The binder covers a largely helical surface of its target, a HAMP domain-containing protein from Pseudomonadota. Leucine, isoleucine, phenylalanine and methionine side chains form a long hydrophobic strip there, bordered by polar and charged residues. The binder, a 74-residue miniprotein, lays its first and third helices along this strip.

Target sequence: SLVIGMRLAKRFIVPINFLAEAAKKISHGDLSARAYDNRIHSAEMSELLYNFNDMAQKLEVSVKNAHVWNAAIAHELRTPITVSYT

Starting binder: SSFIIKHVNEIIKIMEILKEIIITYRPSKSKKVKAIYKKYKKKAEALKDLPDSEDAFKEAVRVLAEYISELKNL

Here is the predicted structure of the unmutated complex.
């Protein structure tokens, strides 16, 4: 019925939208975006949000480590190298 | 119209966004994530035929959770 459907939508679709918005921000480059909602959720929904945030955290760390490495290499290449030849 | 269909459509949209994220930041995994996406999109689409029930909504959430789990293992 409509009442049951509205309750399910509130319980499931609304928290899903937090995940969707965080995923969209990450896709546009905001790697710090997360899907946090500390309100009461079903066990399934709570696990989903946690797993998404865990994946996002791992991705952000991986990308930042690659950027630190690339920046360090770029800095090394921009620094003049003075070599004495005979 | 059916709330389960709206729920599944939002889940598929999320699956697509996550696929694009992997393709962007881990391009060597592009073929694998496309295969995983296709598999789970098919599973999610099948849920649109279910009535609006708590079990149907939970199953859709489980499909997305399994998809994310496979992406984490890439």

Nothing here comes from measurement; every structure and every effect is predicted.

The first mutant changes binder glutamate 10 to proline, in the first helix, where the glutamate only grazes target Ile16 and Asn17. With proline introduced, predicted affinity falls sharply. Pro10 makes no stable contact, and binder Phe3 and Glu54 lose some of their packing. Proline lacks a backbone amide hydrogen, so it probably distorts the helix.

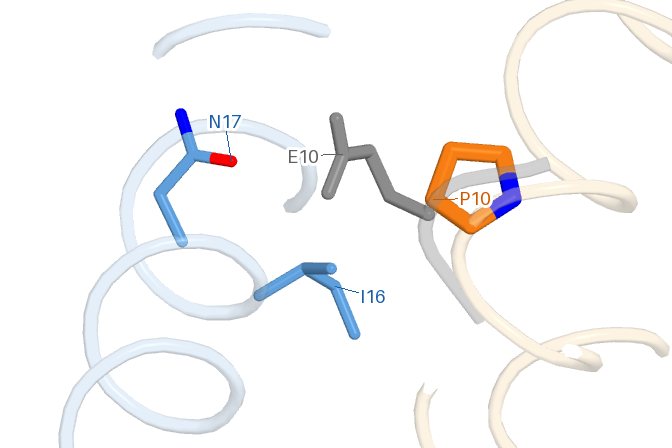
Glutamate 10 to proline beside target Ile16 and Asn17, with the old side chain gray, the new one orange and target residues blue. Here and below, any dashes link polar atoms that lie close in one sampled model; only those that persist from model to model count as bonds in the text.

Changing isoleucine 17 to lysine replaces a side chain that rests on target Ala23. The computed effect on binding is strongly negative, and no reliable bound arrangement emerges. A charge is probably costly against this nonpolar spot, especially beside target Lys24.

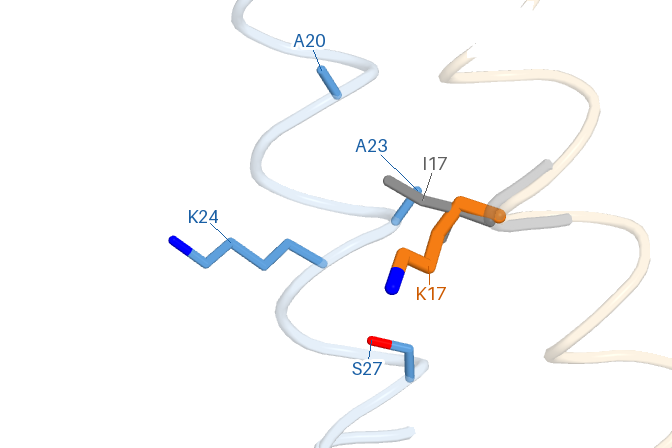
Isoleucine 17 to lysine, with target Ala20, Ala23, Lys24 and Ser27.

In the third helix, valine 61 to phenylalanine alters a residue nestled among target Phe12, Glu44, Met45 and Leu48. Predicted affinity turns out far lower. The binder can no longer be placed with confidence, which suggests that the ring is too large for the space.

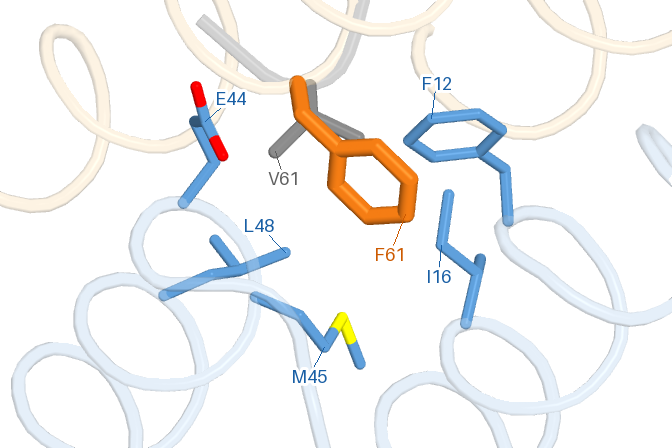
Valine 61 to phenylalanine, with target Phe12, Glu44, Met45 and Leu48.

Still on the starting design, isoleucine 17 to valine shortens the side chain facing target Ala23. Introduced into the binder, it leaves modelled affinity about the same and is not kept. Valine still reaches the alanine, so a smaller nonpolar group seems sufficient.

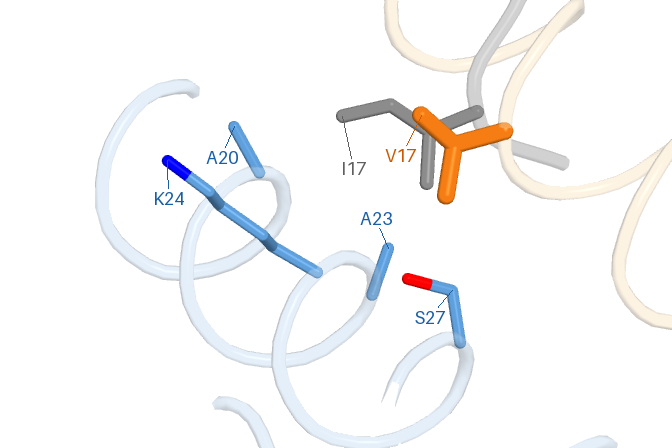
Isoleucine 17 to valine, with target Ala20, Ala23, Lys24 and Ser27.

Valine 61 to threonine swaps a methyl for a hydroxyl amid target Phe12, Glu44, Met45 and Leu48. The substitution is predicted to benefit binding, and this mutant becomes the best design so far. Thr61 keeps all those neighbours but Phe12. Elsewhere, binder Ile14 gains target Ile16 and binder Ile17 gains target Lys24, while binder Phe3 leaves target Leu2. Threonine preserves valine's shape and may better suit a partly polar site.

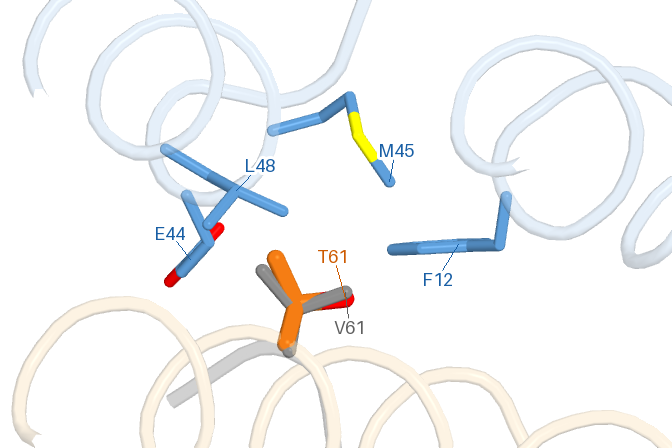
Valine 61 to threonine, with target Phe12, Glu44, Met45 and Leu48.

One turn along, alanine 65 to serine modifies a residue touching target Leu48. Under this substitution, the interface is expected to become stronger, and Ser65 is carried forward with Thr61. The serine retains the leucine contact and hydrogen-bonds to target Asn51, while binder Arg62 forms a salt bridge with target Glu44. A hydroxyl plausibly suits this polar border, though neither new interaction is necessarily the cause of the gain.

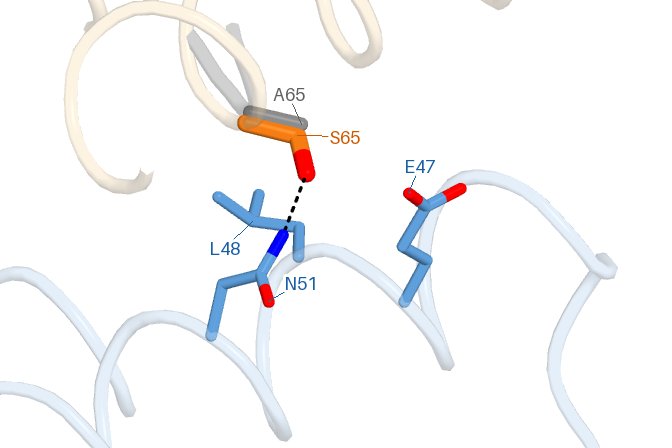
Alanine 65 to serine, with target Glu47, Leu48 and Asn51.

Lysine 72 to alanine trims a residue that, on the target, hydrogen-bonds to Asn51, pairs with Asp54, touches Met55 and lies near the like charge of Lys58. With alanine in place, predicted affinity holds roughly steady, and the lysine stays. Ala72 touches only target Met55. Relief of repulsion, along with new backbone hydrogen bonds elsewhere, may offset the lost interactions.

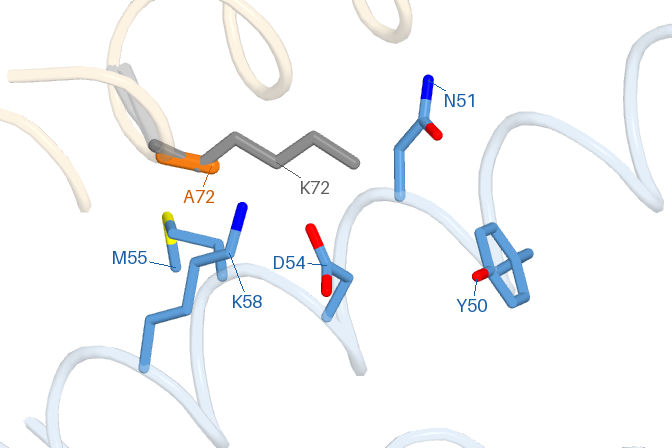
Lysine 72 to alanine, with target Asn51, Asp54, Met55 and Lys58.

Leucine 64 to tryptophan enlarges a side chain lying against target Leu48. The effect on modelled binding is severely negative, leaving no trustworthy model of the complex. Although hydrophobic, the indole ring is probably too bulky to fit between the helices.

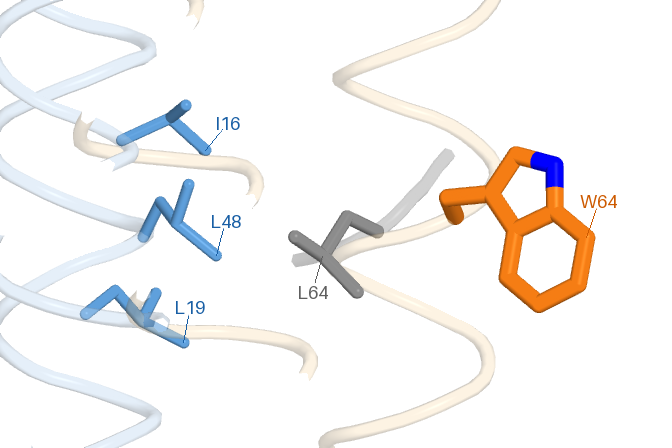
Leucine 64 to tryptophan, overlaid on the earlier design's pose, with target Ile16, Leu19 and Leu48.

The next mutant combines isoleucine 21 to arginine, lysine 58 to asparagine and isoleucine 68 to valine. On the target, the first of the original residues touches Ile26 and Ser27, the second Phe12 and Glu44, and the third Asn51, Phe52 and Met55. Computed affinity comes out lower. The new residues lose target Ile26, Glu44 and Phe52, respectively. Thinner packing may outweigh gains such as a hydrogen bond from Arg21 to the backbone of target Ser27, but no single substitution can be blamed.

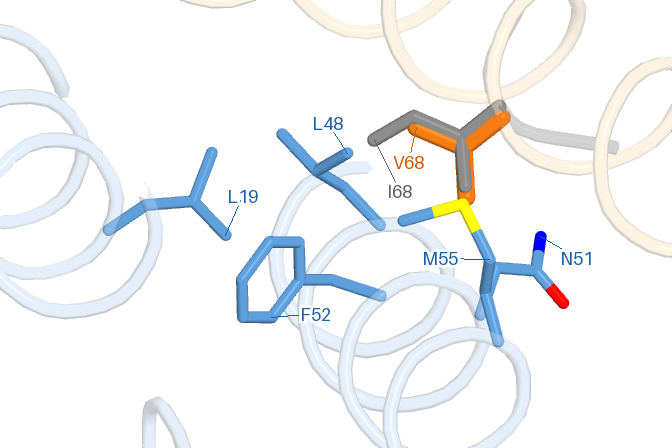
Isoleucine 68 to valine, with target Leu48, Asn51, Phe52 and Met55.

Serine 65 to glycine removes the side chain that touches target Leu48 and bonds to target Asn51. It gives a predicted affinity that is essentially conserved, and serine is retained. Glycine only brushes the leucine, and both the hydrogen bond and the salt bridge from binder Arg62 disappear. Neither appears essential, so the contacts do not fully explain serine's earlier advantage over alanine.

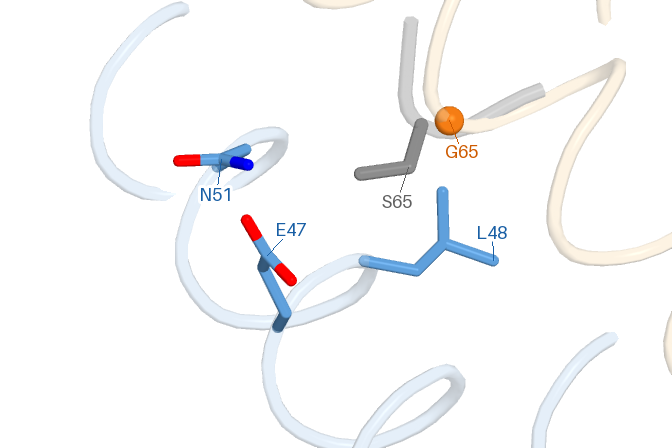
Serine 65 to glycine, with target Glu47, Leu48 and Asn51.

Isoleucine 17 to valine now returns in a design where the isoleucine touches both target Ala23 and Lys24. Relative to the best design so far, it is predicted to be neutral and is set aside. Valine keeps only the alanine contact, suggesting that reaching the lysine adds little.

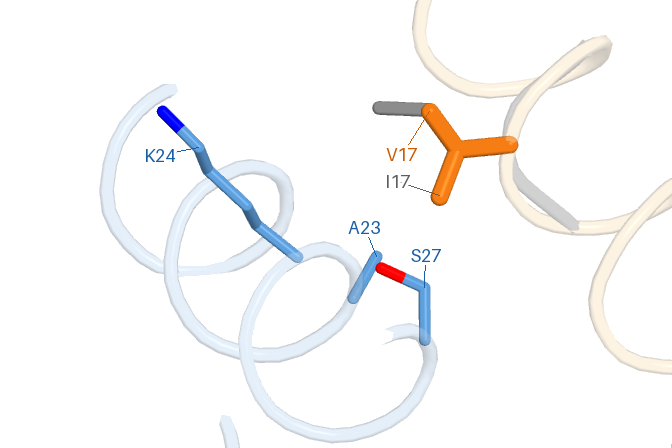
Isoleucine 17 to valine, with target Ala23, Lys24 and Ser27.

Lysine 72 to arginine alters the positive group that engages target Asn51, Asp54 and Met55 near target Lys58. The modelled interface becomes neither clearly stronger nor weaker, so lysine remains. Arginine reproduces the same contacts, and presumably the same balance of attraction and repulsion.

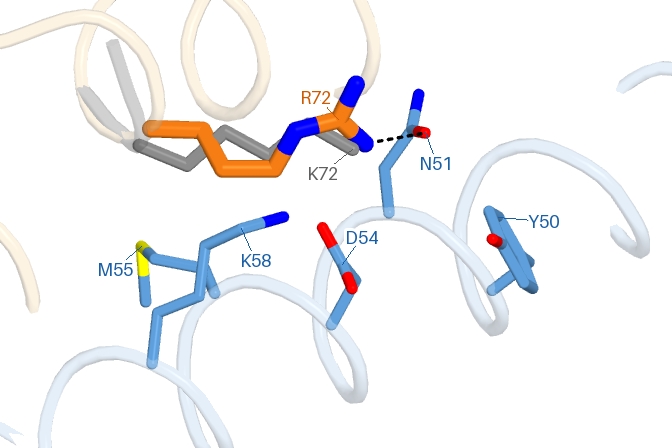
Lysine 72 to arginine, with target Asn51, Asp54, Met55 and Lys58.

Phenylalanine 57 to tyrosine adds a hydroxyl to a ring resting on target Phe12. With tyrosine introduced, computed affinity hardly moves, and the change is dropped. Tyr57 also reaches target Leu8 and Ile13, but binder His7 loses target Phe12 and binder Arg62 loses its salt bridge. These shifts may cancel.

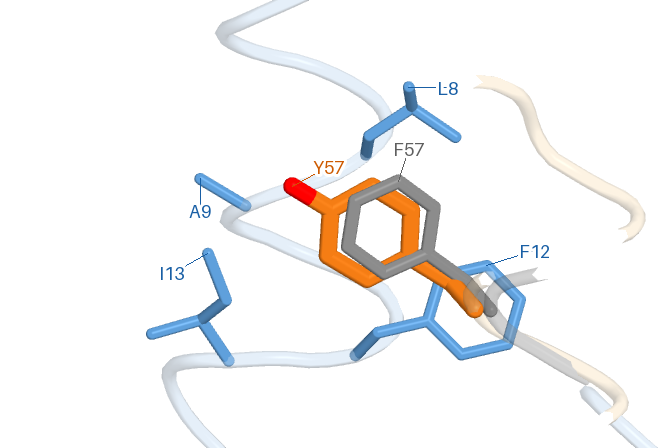
Phenylalanine 57 to tyrosine, with target Leu8, Ala9, Phe12 and Ile13.

Lysine 6 to arginine changes a residue that now only skims target Ile13. The predicted effect is neutral, and lysine is kept. Arg6 finds no lasting partner on the target, so this position probably contributes little.

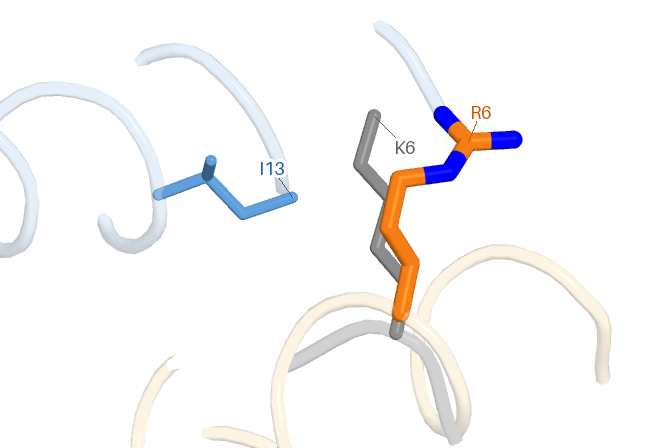
Lysine 6 to arginine, with target Ile13.

Isoleucine 21 to glutamine, glutamate 54 to proline and leucine 71 to valine arrive together. On the target, the isoleucine touches Ile26 and Ser27, the glutamate Leu8 and Phe12, and the leucine Met55. Expected affinity turns out much lower. Gln21 keeps its neighbours, but Pro54 loses target Phe12 and Val71 scarcely reaches target Met55. Added polarity, reduced packing or a constrained backbone could each contribute, and this mutant cannot separate them.

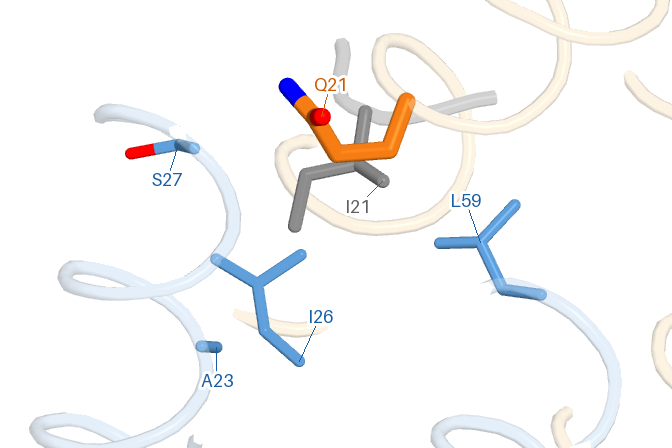
Isoleucine 21 to glutamine, with target Ala23, Ile26, Ser27 and Leu59.

Leucine 64 to methionine revisits the contact with target Leu48. Placed in the binder, methionine roughly preserves predicted affinity and is not adopted. It maintains the contact, probably because a flexible chain of similar size fits where tryptophan does not.

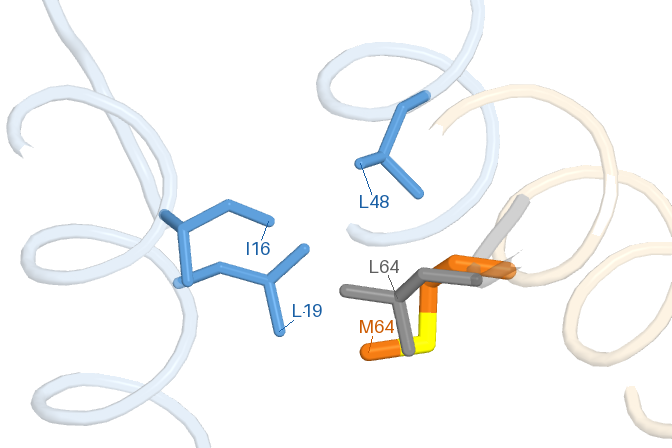
Leucine 64 to methionine, with target Ile16, Leu19 and Leu48.

Another mutant joins phenylalanine 3 to leucine, histidine 7 to phenylalanine and serine 53 to threonine. In the first helix, binder Phe3 covers target Gly5, Met6 and Ala9, and binder His7 meets target Phe12 and Ile13; the serine, in a loop, grazes target Leu8. The combination is predicted to be beneficial and becomes the best design so far. Leu3 keeps only target Gly5, Thr53 remains marginal, and both Phe7 and binder Ile11 gain target Ile16. Better hydrophobic coverage around position 7 is a plausible reason, although no substitution is tested alone.

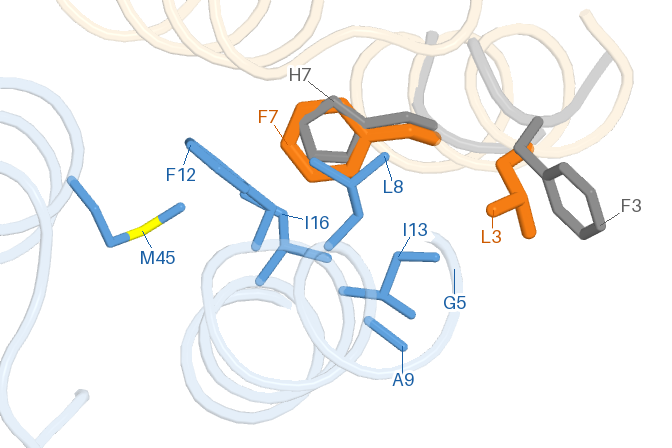
Histidine 7 to phenylalanine and phenylalanine 3 to leucine, with target Gly5, Ala9, Phe12, Ile13 and Ile16.

Arginine 62 to asparagine removes the charge paired with target Glu44. Under this substitution, the interface is expected to stay about as strong, and arginine is retained. Asn62 still touches the glutamate, again suggesting that the salt bridge is dispensable.

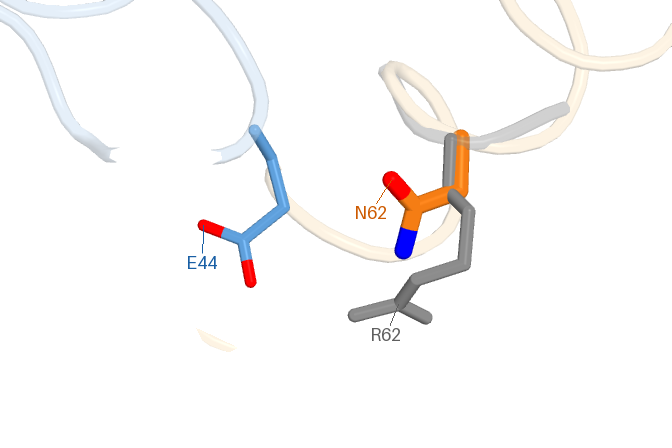
Arginine 62 to asparagine, with target Glu44.

The best design overall carries Leu3, Phe7, Thr53, Thr61 and Ser65. Its interface is modelled with confidence, and it is predicted to bind far better than the starting design.

Final binder: SSLIIKFVNEIIKIMEILKEIIITYRPSKSKKVKAIYKKYKKKAEALKDLPDTEDAFKEATRVLSEYISELKNL

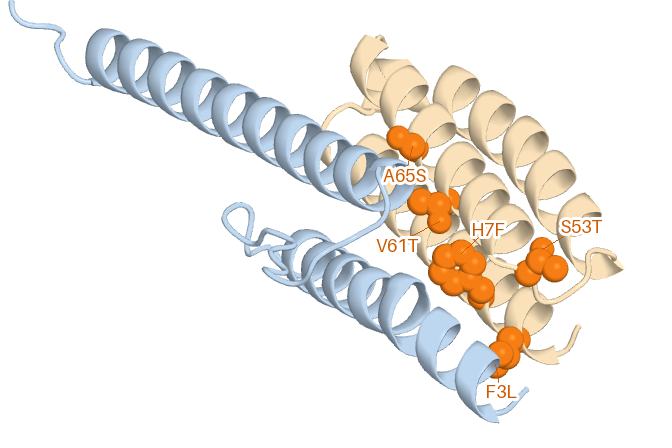
The final complex, with the target pale blue, the binder pale orange and the side chains that differ from the start as orange spheres.

Against this target, the predictions favor a continuous hydrophobic face on two intact helices. In the binder's first helix, Phe7, Ile11 and Ile14 cover the target from Phe12 to Ala20, and Ile17, Leu18, Ile21 and Tyr25 extend the packing, with valine also acceptable at 17. In the third helix, they favor an aromatic ring at 57, a compact threonine at 61, leucine or methionine at 64, and serine or glycine at 65. Binder Ile68 and Leu71 cover target Met55 and seem worth keeping, though they, like Ile21, are changed only in combinations.

The charged binder positions 6, 62 and 72 tolerate the replacements tried, so a salt bridge alone is a poor guide to predicted affinity. What the predictions disfavor most clearly is proline within the first helix, lysine at 17, and large rings at 61 or 64, where the binder lies close against target Leu48.